# Substitutions in a minibinder against TATA-box-binding protein

Target, TATA-box-binding protein from Thermococcus: MLIAMEYKIVNIVVSGHLGSQINLEKLLELDNFSYDPEYYHGGYLRLSNGLSVTIYRTGKYIIPGVKRLEDIEPSFDEMIRYLSKLIDVSNAEKPKIRNLVISGKLEEKLSLEELAIKLPNVEYDPEQFPGLILKFNKSLTVLLFNSGRFVVVGAKSLEEAENAIKKLKKLLKS

Starting design, a 71-residue minibinder: EDDEELVEAAAKIVSIIDEAFLKYDDEDDEKKLIEEIQKRAQEIAKENPKFPPEIKSIFKFVIRLFEERRQ

Predicted complex (target, then binder):
């Protein structure tokens, strides 16, 4: 079932592979591409929506800073449109989500000290970090604050992030 | 007490550090990676005086979190 949740996507990073090794110097023929190997071994392709794609000579590409899931496919398509003028990208992989970060707020303020005593698998040391750290697995973590605000880190999909919020709410109900 | 600014800073820092780790995802000595990320964190803190005084601990935490994910 759909859960009505109040949260905001903070950042989405996607990546994939173009299917072959890339001559980054050739891509300098594009007005919206920059590459300086003395500075960094990857090149940057600026898209019309303001995103920049990082492209490596291995064929790997990364699109960081995506704010909406619906922007992923159009950004990929635009990247392909530019690159296809100069190189063969017919085997390029569609992007996969590497990390999805969301933030939100629960309805109630919390006592992180009480939660640290009560909950398993949590870390809370306010001298080091003011939030309570709740690890659901190796890559999926929730940062939880006294106000009830939270940050979900390491999700690979919106569904996974939403499931983390459901688990959080269940843990807090006792 | 409202921790909105703290939480917004944490979420923004997570996003910045995430991007940095992905730039070096399949490369390089992890020690060099961490040193570069720490330098960038210091520069970001200087450029953003609005960030709460806990900014250093937030960067340390986020760096550790992503280090653990790379294992």
């Amino acid at each position: 079932m759909l859960i009505a949740m109040e949260y905001k996507i903070v950042n989405i990073v996607v990546s994939g592979h173009l299917g072959s090794q890339i001559n980054l110097e050739k891509l300098l023929e594009l007005d919206n591409f920059s590459y300086d190997p003395e500075y960094y071994h990857g090149g940057y392709l600026r898209l019309s929506n303001g995103l920049s794609v990082t492209i490596y000579r291995t064929g790997k590409y990364i699109i960081p800073g995506v704010k909406r899931l619906e922007d992923i496919e159009p950004s990929f398509d635009e990247m392909i449109r530019y690159l296809s003028k100069l190189i063969d990208v017919s085997n390029a992989e569609k992007p996969k989500i590497r990390n999805l970060v969301i933030s939100g707020k629960l309805e109630e303020k919390l006592s992180l000290e009480e939660l640290a005593i009560k909950l398993p698998n949590v870390e809370y040391d306010p001298e080091q970090f003011p939030g309570l750290i709740l690890k659901f697995n190796k890559s999926l973590t929730v940062l939880l604050f006294n106000s009830g605000r939270f940050v979900v880190v390491g999700a690979k999909s919106l569904e996974e992030a939403e499931n983390a919020i459901k688990k959080l709410k269940k843990l807090l109900k006792s | 007490e409202d921790d909105e600014e703290l939480v917004e800073a944490a979420a923004k820092i997570v996003s910045i550090i995430d991007e940095a780790f992905l730039k070096y995802d399949d490369e390089d000595d992890e020690k060099k990676l961490i040193e570069e990320i720490q330098k960038r964190a210091q520069e970001i803190a200087k450029e953003n005086p609005k960030f709460p005084p806990e900014i250093k601990s937030i960067f340390k935490f986020v760096i550790r979190l992503f280090e653990e994910r790379r294992q």

The site spans the target's strands and adjoining loops. The binder's helix 1 runs from Phe145 and Arg149 past Val153 to Asn11 and Asn99, the following loop reaches Tyr40 and Lys60, and helix 3 lies against Phe129 and Lys135. All structures and binding effects here are computed, and none has been tested experimentally.

Each design alters the template, the best design so far. Substituted residues are the binder's, and their contact partners are the target's.

## Helix 1 and the Arg149 patch

What does Glu8→Asp do in helix 1?

Prediction: Binding is expected to stay about the same, and the template is retained. Neither side chain makes a lasting contact with the target, so shortening it while keeping its charge probably matters little.

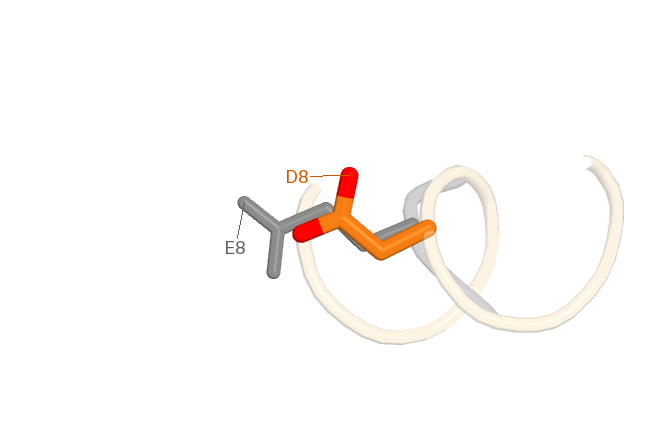
Glu8→Asp, with no target residue near enough to draw; close-ups show the old side chain gray, the new one orange and target residues blue. Each close-up shows one of several predicted models, with close polar atoms joined by dashes; the text follows the consensus of the predictions, so the two can differ.

How does Glu4→Val fare in the same helix?

Prediction: The predicted effect is neutral, so Glu4 stays. Valine still rests against Arg149 but cannot form glutamate's salt bridge. That bridge seems dispensable, perhaps because the binder's Asp3 also pairs with Arg149.

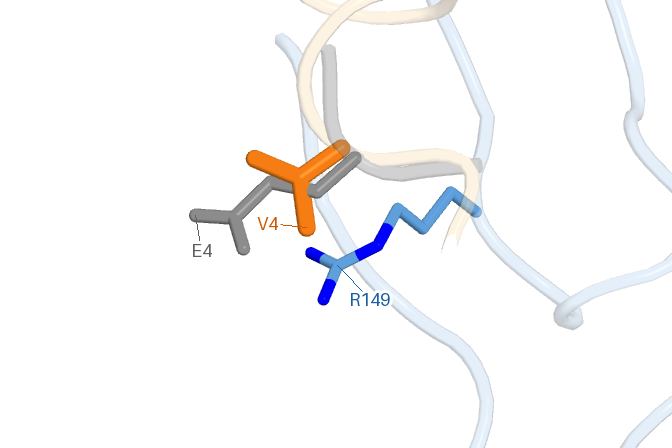
Glu4→Val beside the target's Arg149.

What follows from Val7→Leu, one turn along?

Prediction: This design is expected to be a much weaker binder and is dropped. Val7 nestles against Phe145 and Arg149, whereas the leucine design yields no reliable bound arrangement. A tight fit with no room for a longer side chain is a plausible, unconfirmed explanation.

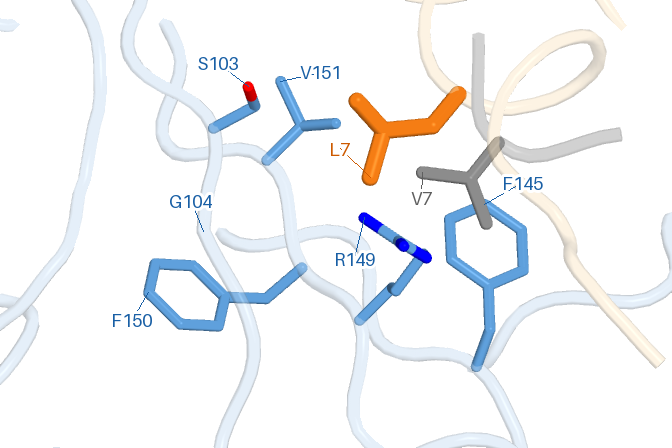
Val7→Leu among the target's Phe145, Arg149 and Val151.

## Helix 3 and the middle of the interface

What is the effect of Ser57→Thr in helix 3?

Prediction: No appreciable change is expected, and serine remains. Its hydrogen bond to the Gln128 backbone gives way to threonine's packing against the same residue, apparently an even trade.

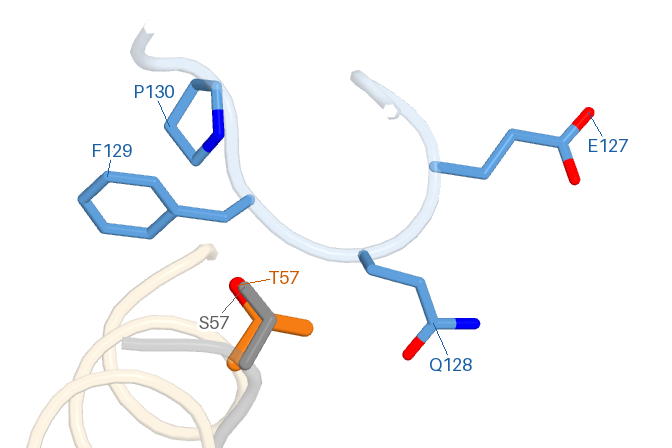
Ser57→Thr by the target loop from Glu127 to Pro130.

What happens with Asp18→Asn/Arg64→Gln, in helices 1 and 3?

Prediction: Predicted binding holds level, and neither substitution is kept. Asn18 preserves aspartate's hydrogen bond and packing with Asn99. Gln64 gives up a salt bridge to Glu123 but also removes a positive charge near Lys135, changes that may cancel.

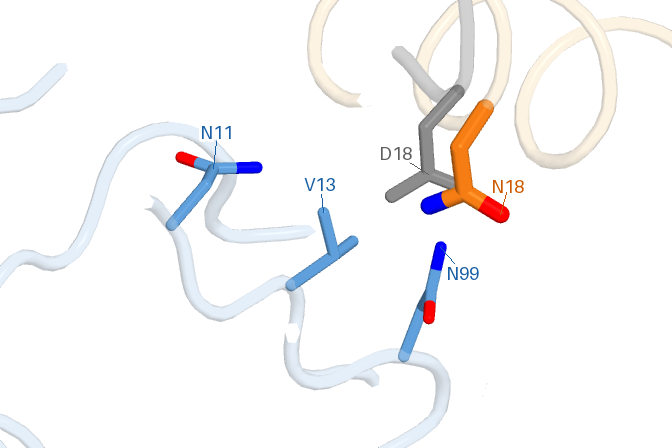
Asp18→Asn with the target's Asn11, Val13 and Asn99.

And with Asp25→Gln/Phe61→Leu, in the loop and helix 3?

Prediction: The pair is expected to make little difference, leaving the template as it is. Gln25 only grazes Lys60, where aspartate forms a salt bridge. Leu61 reaches Phe129, Ile133 and Leu143 just as phenylalanine does, suggesting that the ring is not essential.

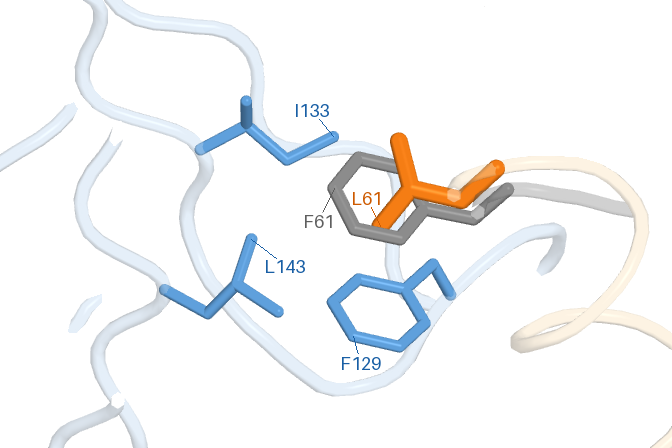
Phe61→Leu facing the target's Phe129, Ile133 and Leu143.

How does Leu22→Ala, late in helix 1, affect binding?

Prediction: It is expected to help, and Ala22 enters the template. Leucine contacts Val13 and Arg98, while alanine keeps only Arg98. The lost contact does not explain the gain, though a smaller side chain may let the helix settle more comfortably.

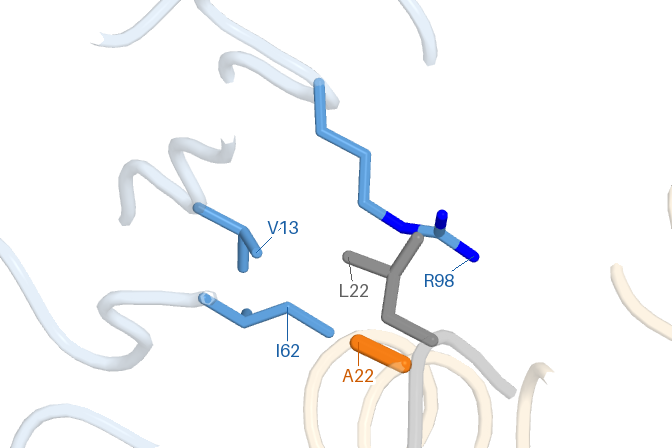
Leu22→Ala near the target's Val13, Ile62 and Arg98.

What does Ser57→Lys do in helix 3?

Prediction: The predicted effect is positive, and Lys57 is carried forward. In the current template, serine merely brushes Gln128 and Phe129. Lysine hydrogen-bonds to the backbone of Glu127, so its reach may offer something that serine and threonine lack.

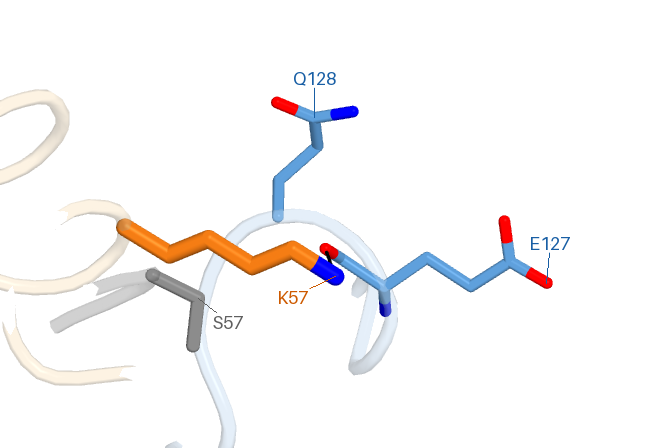
Ser57→Lys beside the target's Glu127 and Gln128.

One turn along, what comes of Phe61→Thr?

Prediction: This design is expected to be a stronger binder and becomes the template. Threonine lets go of Ile133 and Leu143, stays against Phe129 and adds a hydrogen bond to the Gln128 backbone. Neither phenylalanine nor leucine has a side chain able to make that bond, which may account for the gain. Elsewhere, the binder's Tyr24 gains a hydrogen bond to Tyr44.

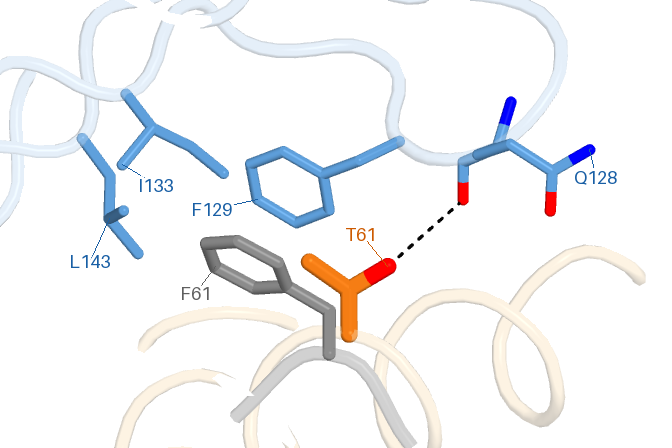
Phe61→Thr with the target's Gln128, Phe129, Ile133 and Leu143.

## The loop region and both ends of helix 1

How does Tyr24→His fare in the loop?

Prediction: Expected binding is essentially unchanged, so Tyr24 stays. Histidine still lies against Tyr40 but lacks the hydrogen bond to Tyr44. Ring packing may be enough here.

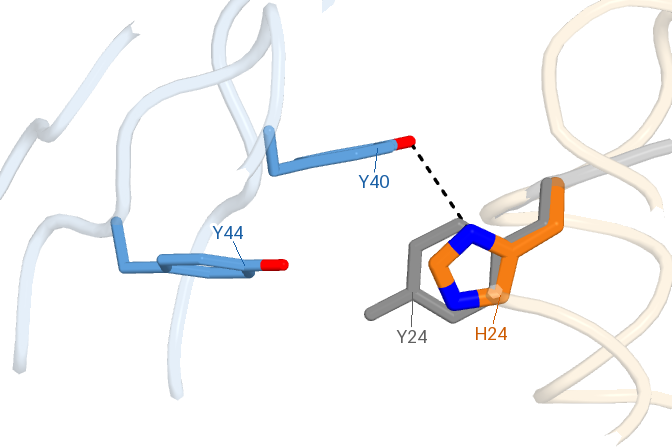
Tyr24→His next to the target's Tyr40 and Tyr44.

What about Leu6→Lys, early in helix 1?

Prediction: It is expected neither to help nor to hurt, and is not adopted. Leucine touches Pro130 and Phe145, lysine only Pro130. Lysine's flexible hydrocarbon stem can probably stand in for part of leucine's nonpolar surface.

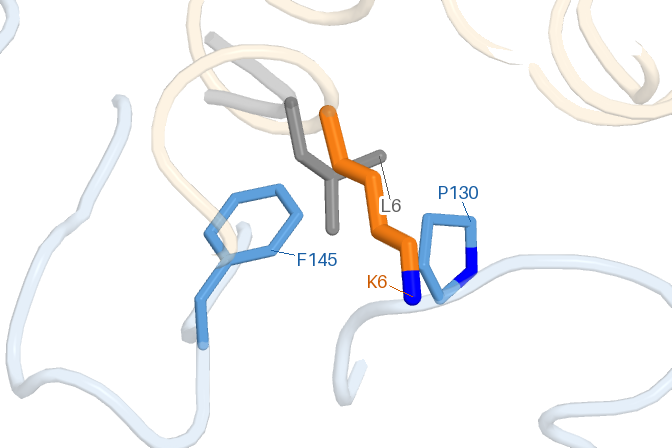
Leu6→Lys near the target's Pro130 and Phe145.

What results from Phe21→Tyr/Glu68→Thr, in helices 1 and 3?

Prediction: The predicted effect is negative, and both are discarded. Tyr21 loses phenylalanine's faint contact with Arg98, and Thr68 only skims Lys135, where glutamate forms a salt bridge. The binder's Lys23 also loses its backbone hydrogen bonds to Tyr40 and Tyr56. Either substitution could be responsible.

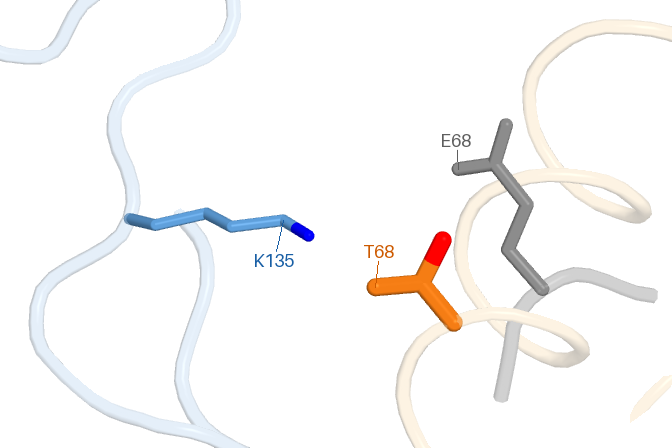
Glu68→Thr opposite the target's Lys135.

What does Ala10→Leu do in helix 1?

Prediction: This design is expected to be a weaker binder, so Ala10 remains. Alanine scarcely reaches Phe145, whereas leucine meets Phe129, Leu143, Phe145 and Val151. Yet the binder's distant loop loses the Tyr24 bond to Tyr44 and the Asp26 salt bridges to Lys60 and Arg98. The extra bulk may shift how the whole binder sits.

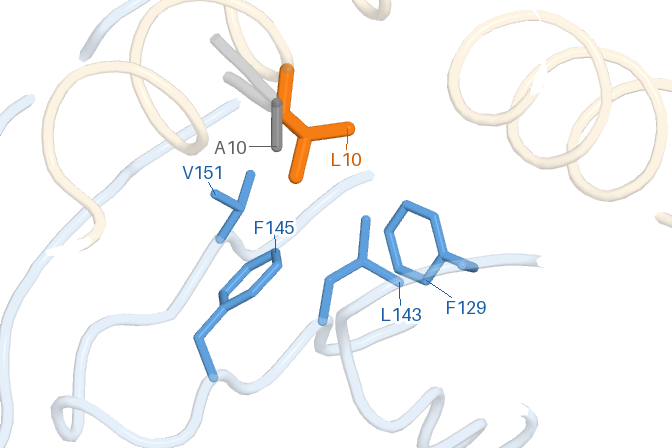
Ala10→Leu among the target's Phe129, Leu143, Phe145 and Val151.

How does Phe21→Leu fare on its own?

Prediction: It is expected to hurt, and Phe21 is retained. Both side chains make only glancing contact with Arg98, so direct contacts do not explain the result. The binder's Asp18 does lose its hydrogen bond to Asn99. Since the design containing Tyr21 also suffers, phenylalanine may support the binder's own shape.

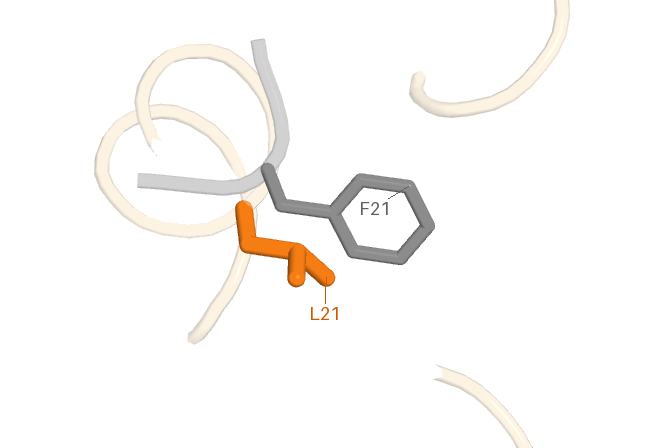
Phe21→Leu, with no target residue near enough to draw.

What is the effect of Glu27→Val in helix 2?

Prediction: Little change in binding is expected, and the template stands. Glutamate leans on Tyr56 and forms a salt bridge to Lys60, while valine just grazes His41. The binder's neighboring acidic residues may make this charge redundant.

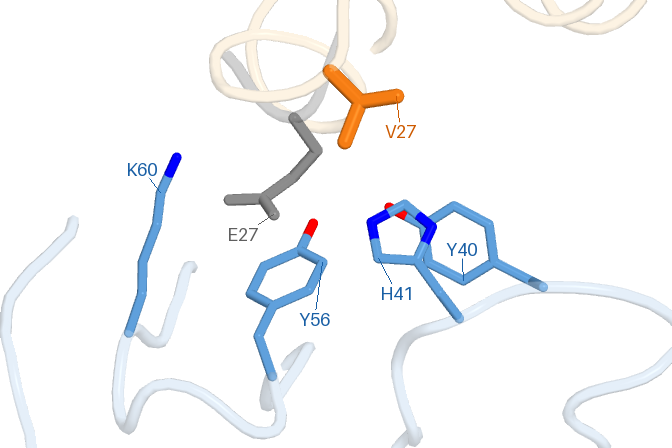
Glu27→Val near the target's Tyr40, His41, Tyr56 and Lys60.

What happens with Leu6→Phe in helix 1?

Prediction: Weaker binding is expected, so Leu6 stays. The ring keeps Pro130 and Phe145 and adds Phe129, while the binder's Tyr24 loses its bond to Tyr44. Because flexible lysine is tolerated here, the ring's rigid bulk is the likelier problem.

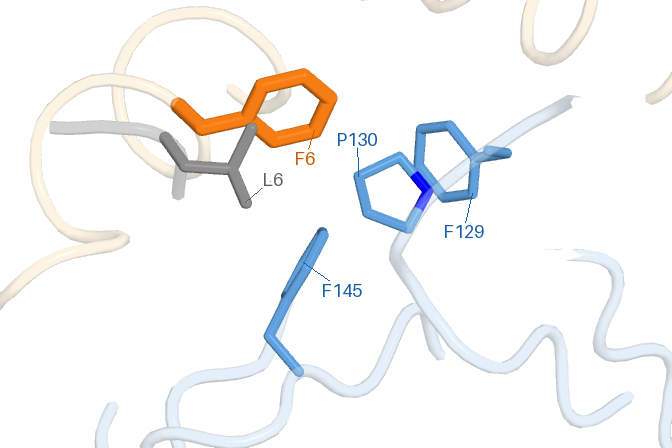
Leu6→Phe against the target's Phe129, Pro130 and Phe145.

What comes of Glu5→Thr/Glu19→Asn, both in helix 1?

Prediction: The pair is expected to help, and both join the template. Position 5 has no persistent target contact before or after. Asn19, like glutamate, touches Pro64 and hydrogen-bonds to Asn11 and the Gly65 backbone. Nearby, the binder's Asp18 gains a bond to Asn11, Ala22 meets Val13 and Lys23 meets Pro64. This end of the helix may seat better, but neither substitution can be credited alone.

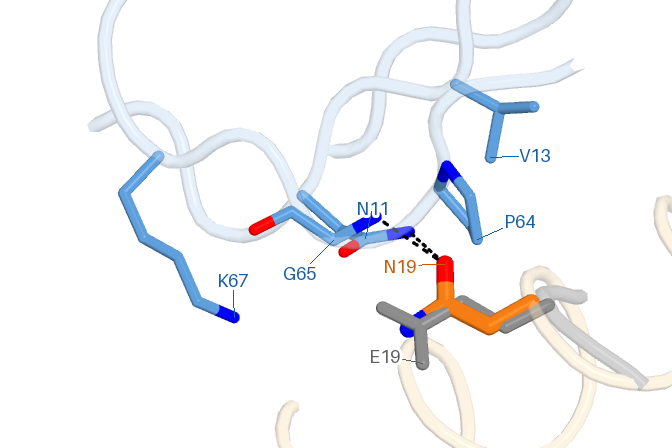
Glu19→Asn with the target's Asn11, Pro64 and Gly65.

## The whole interface

The best design carries Glu5→Thr/Glu19→Asn/Leu22→Ala/Ser57→Lys/Phe61→Thr. It is expected to be a much stronger binder than the starting design, and its interface is modeled with confidence.

Final sequence: EDDETLVEAAAKIVSIIDNAFAKYDDEDDEKKLIEEIQKRAQEIAKENPKFPPEIKKIFKTVIRLFEERRQ

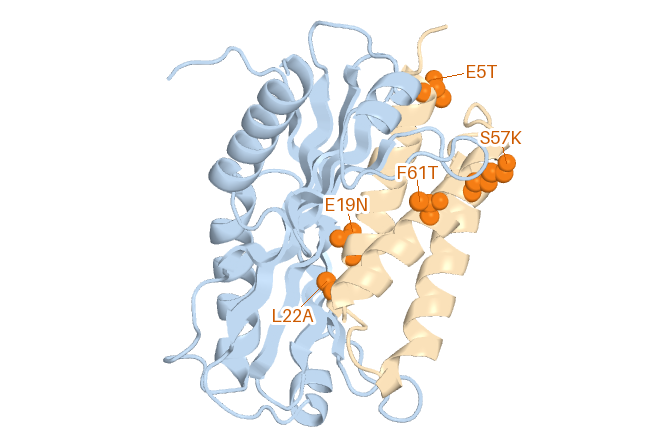
The final complex, with the target pale blue, the binder pale orange and side chains that differ from the start as orange spheres.

Along helix 1, the predictions favor compact nonpolar side chains: Val7 against the target's Phe145 and Arg149, with small Ala10 and Ala22. Val14 and helix 3's Phe66 cover the target's Val153 throughout, though neither is varied. Polar groups at binder positions 18 and 19 suit the target's Asn99, Asn11 and Gly65.

On helix 3, the predictions favor hydrogen-bond donors that reach the target's backbone, Lys57 to Glu127 and Thr61 to Gln128, while Thr61 keeps contact with Phe129. Several salt bridges appear expendable, although the one from the binder's Glu68 to Lys135 remains in doubt.

The models argue against leucine at binder positions 7 and 10, phenylalanine at 6 and replacing Phe21. For this target, they favor a close fit and well-placed hydrogen bonds over added hydrophobic bulk.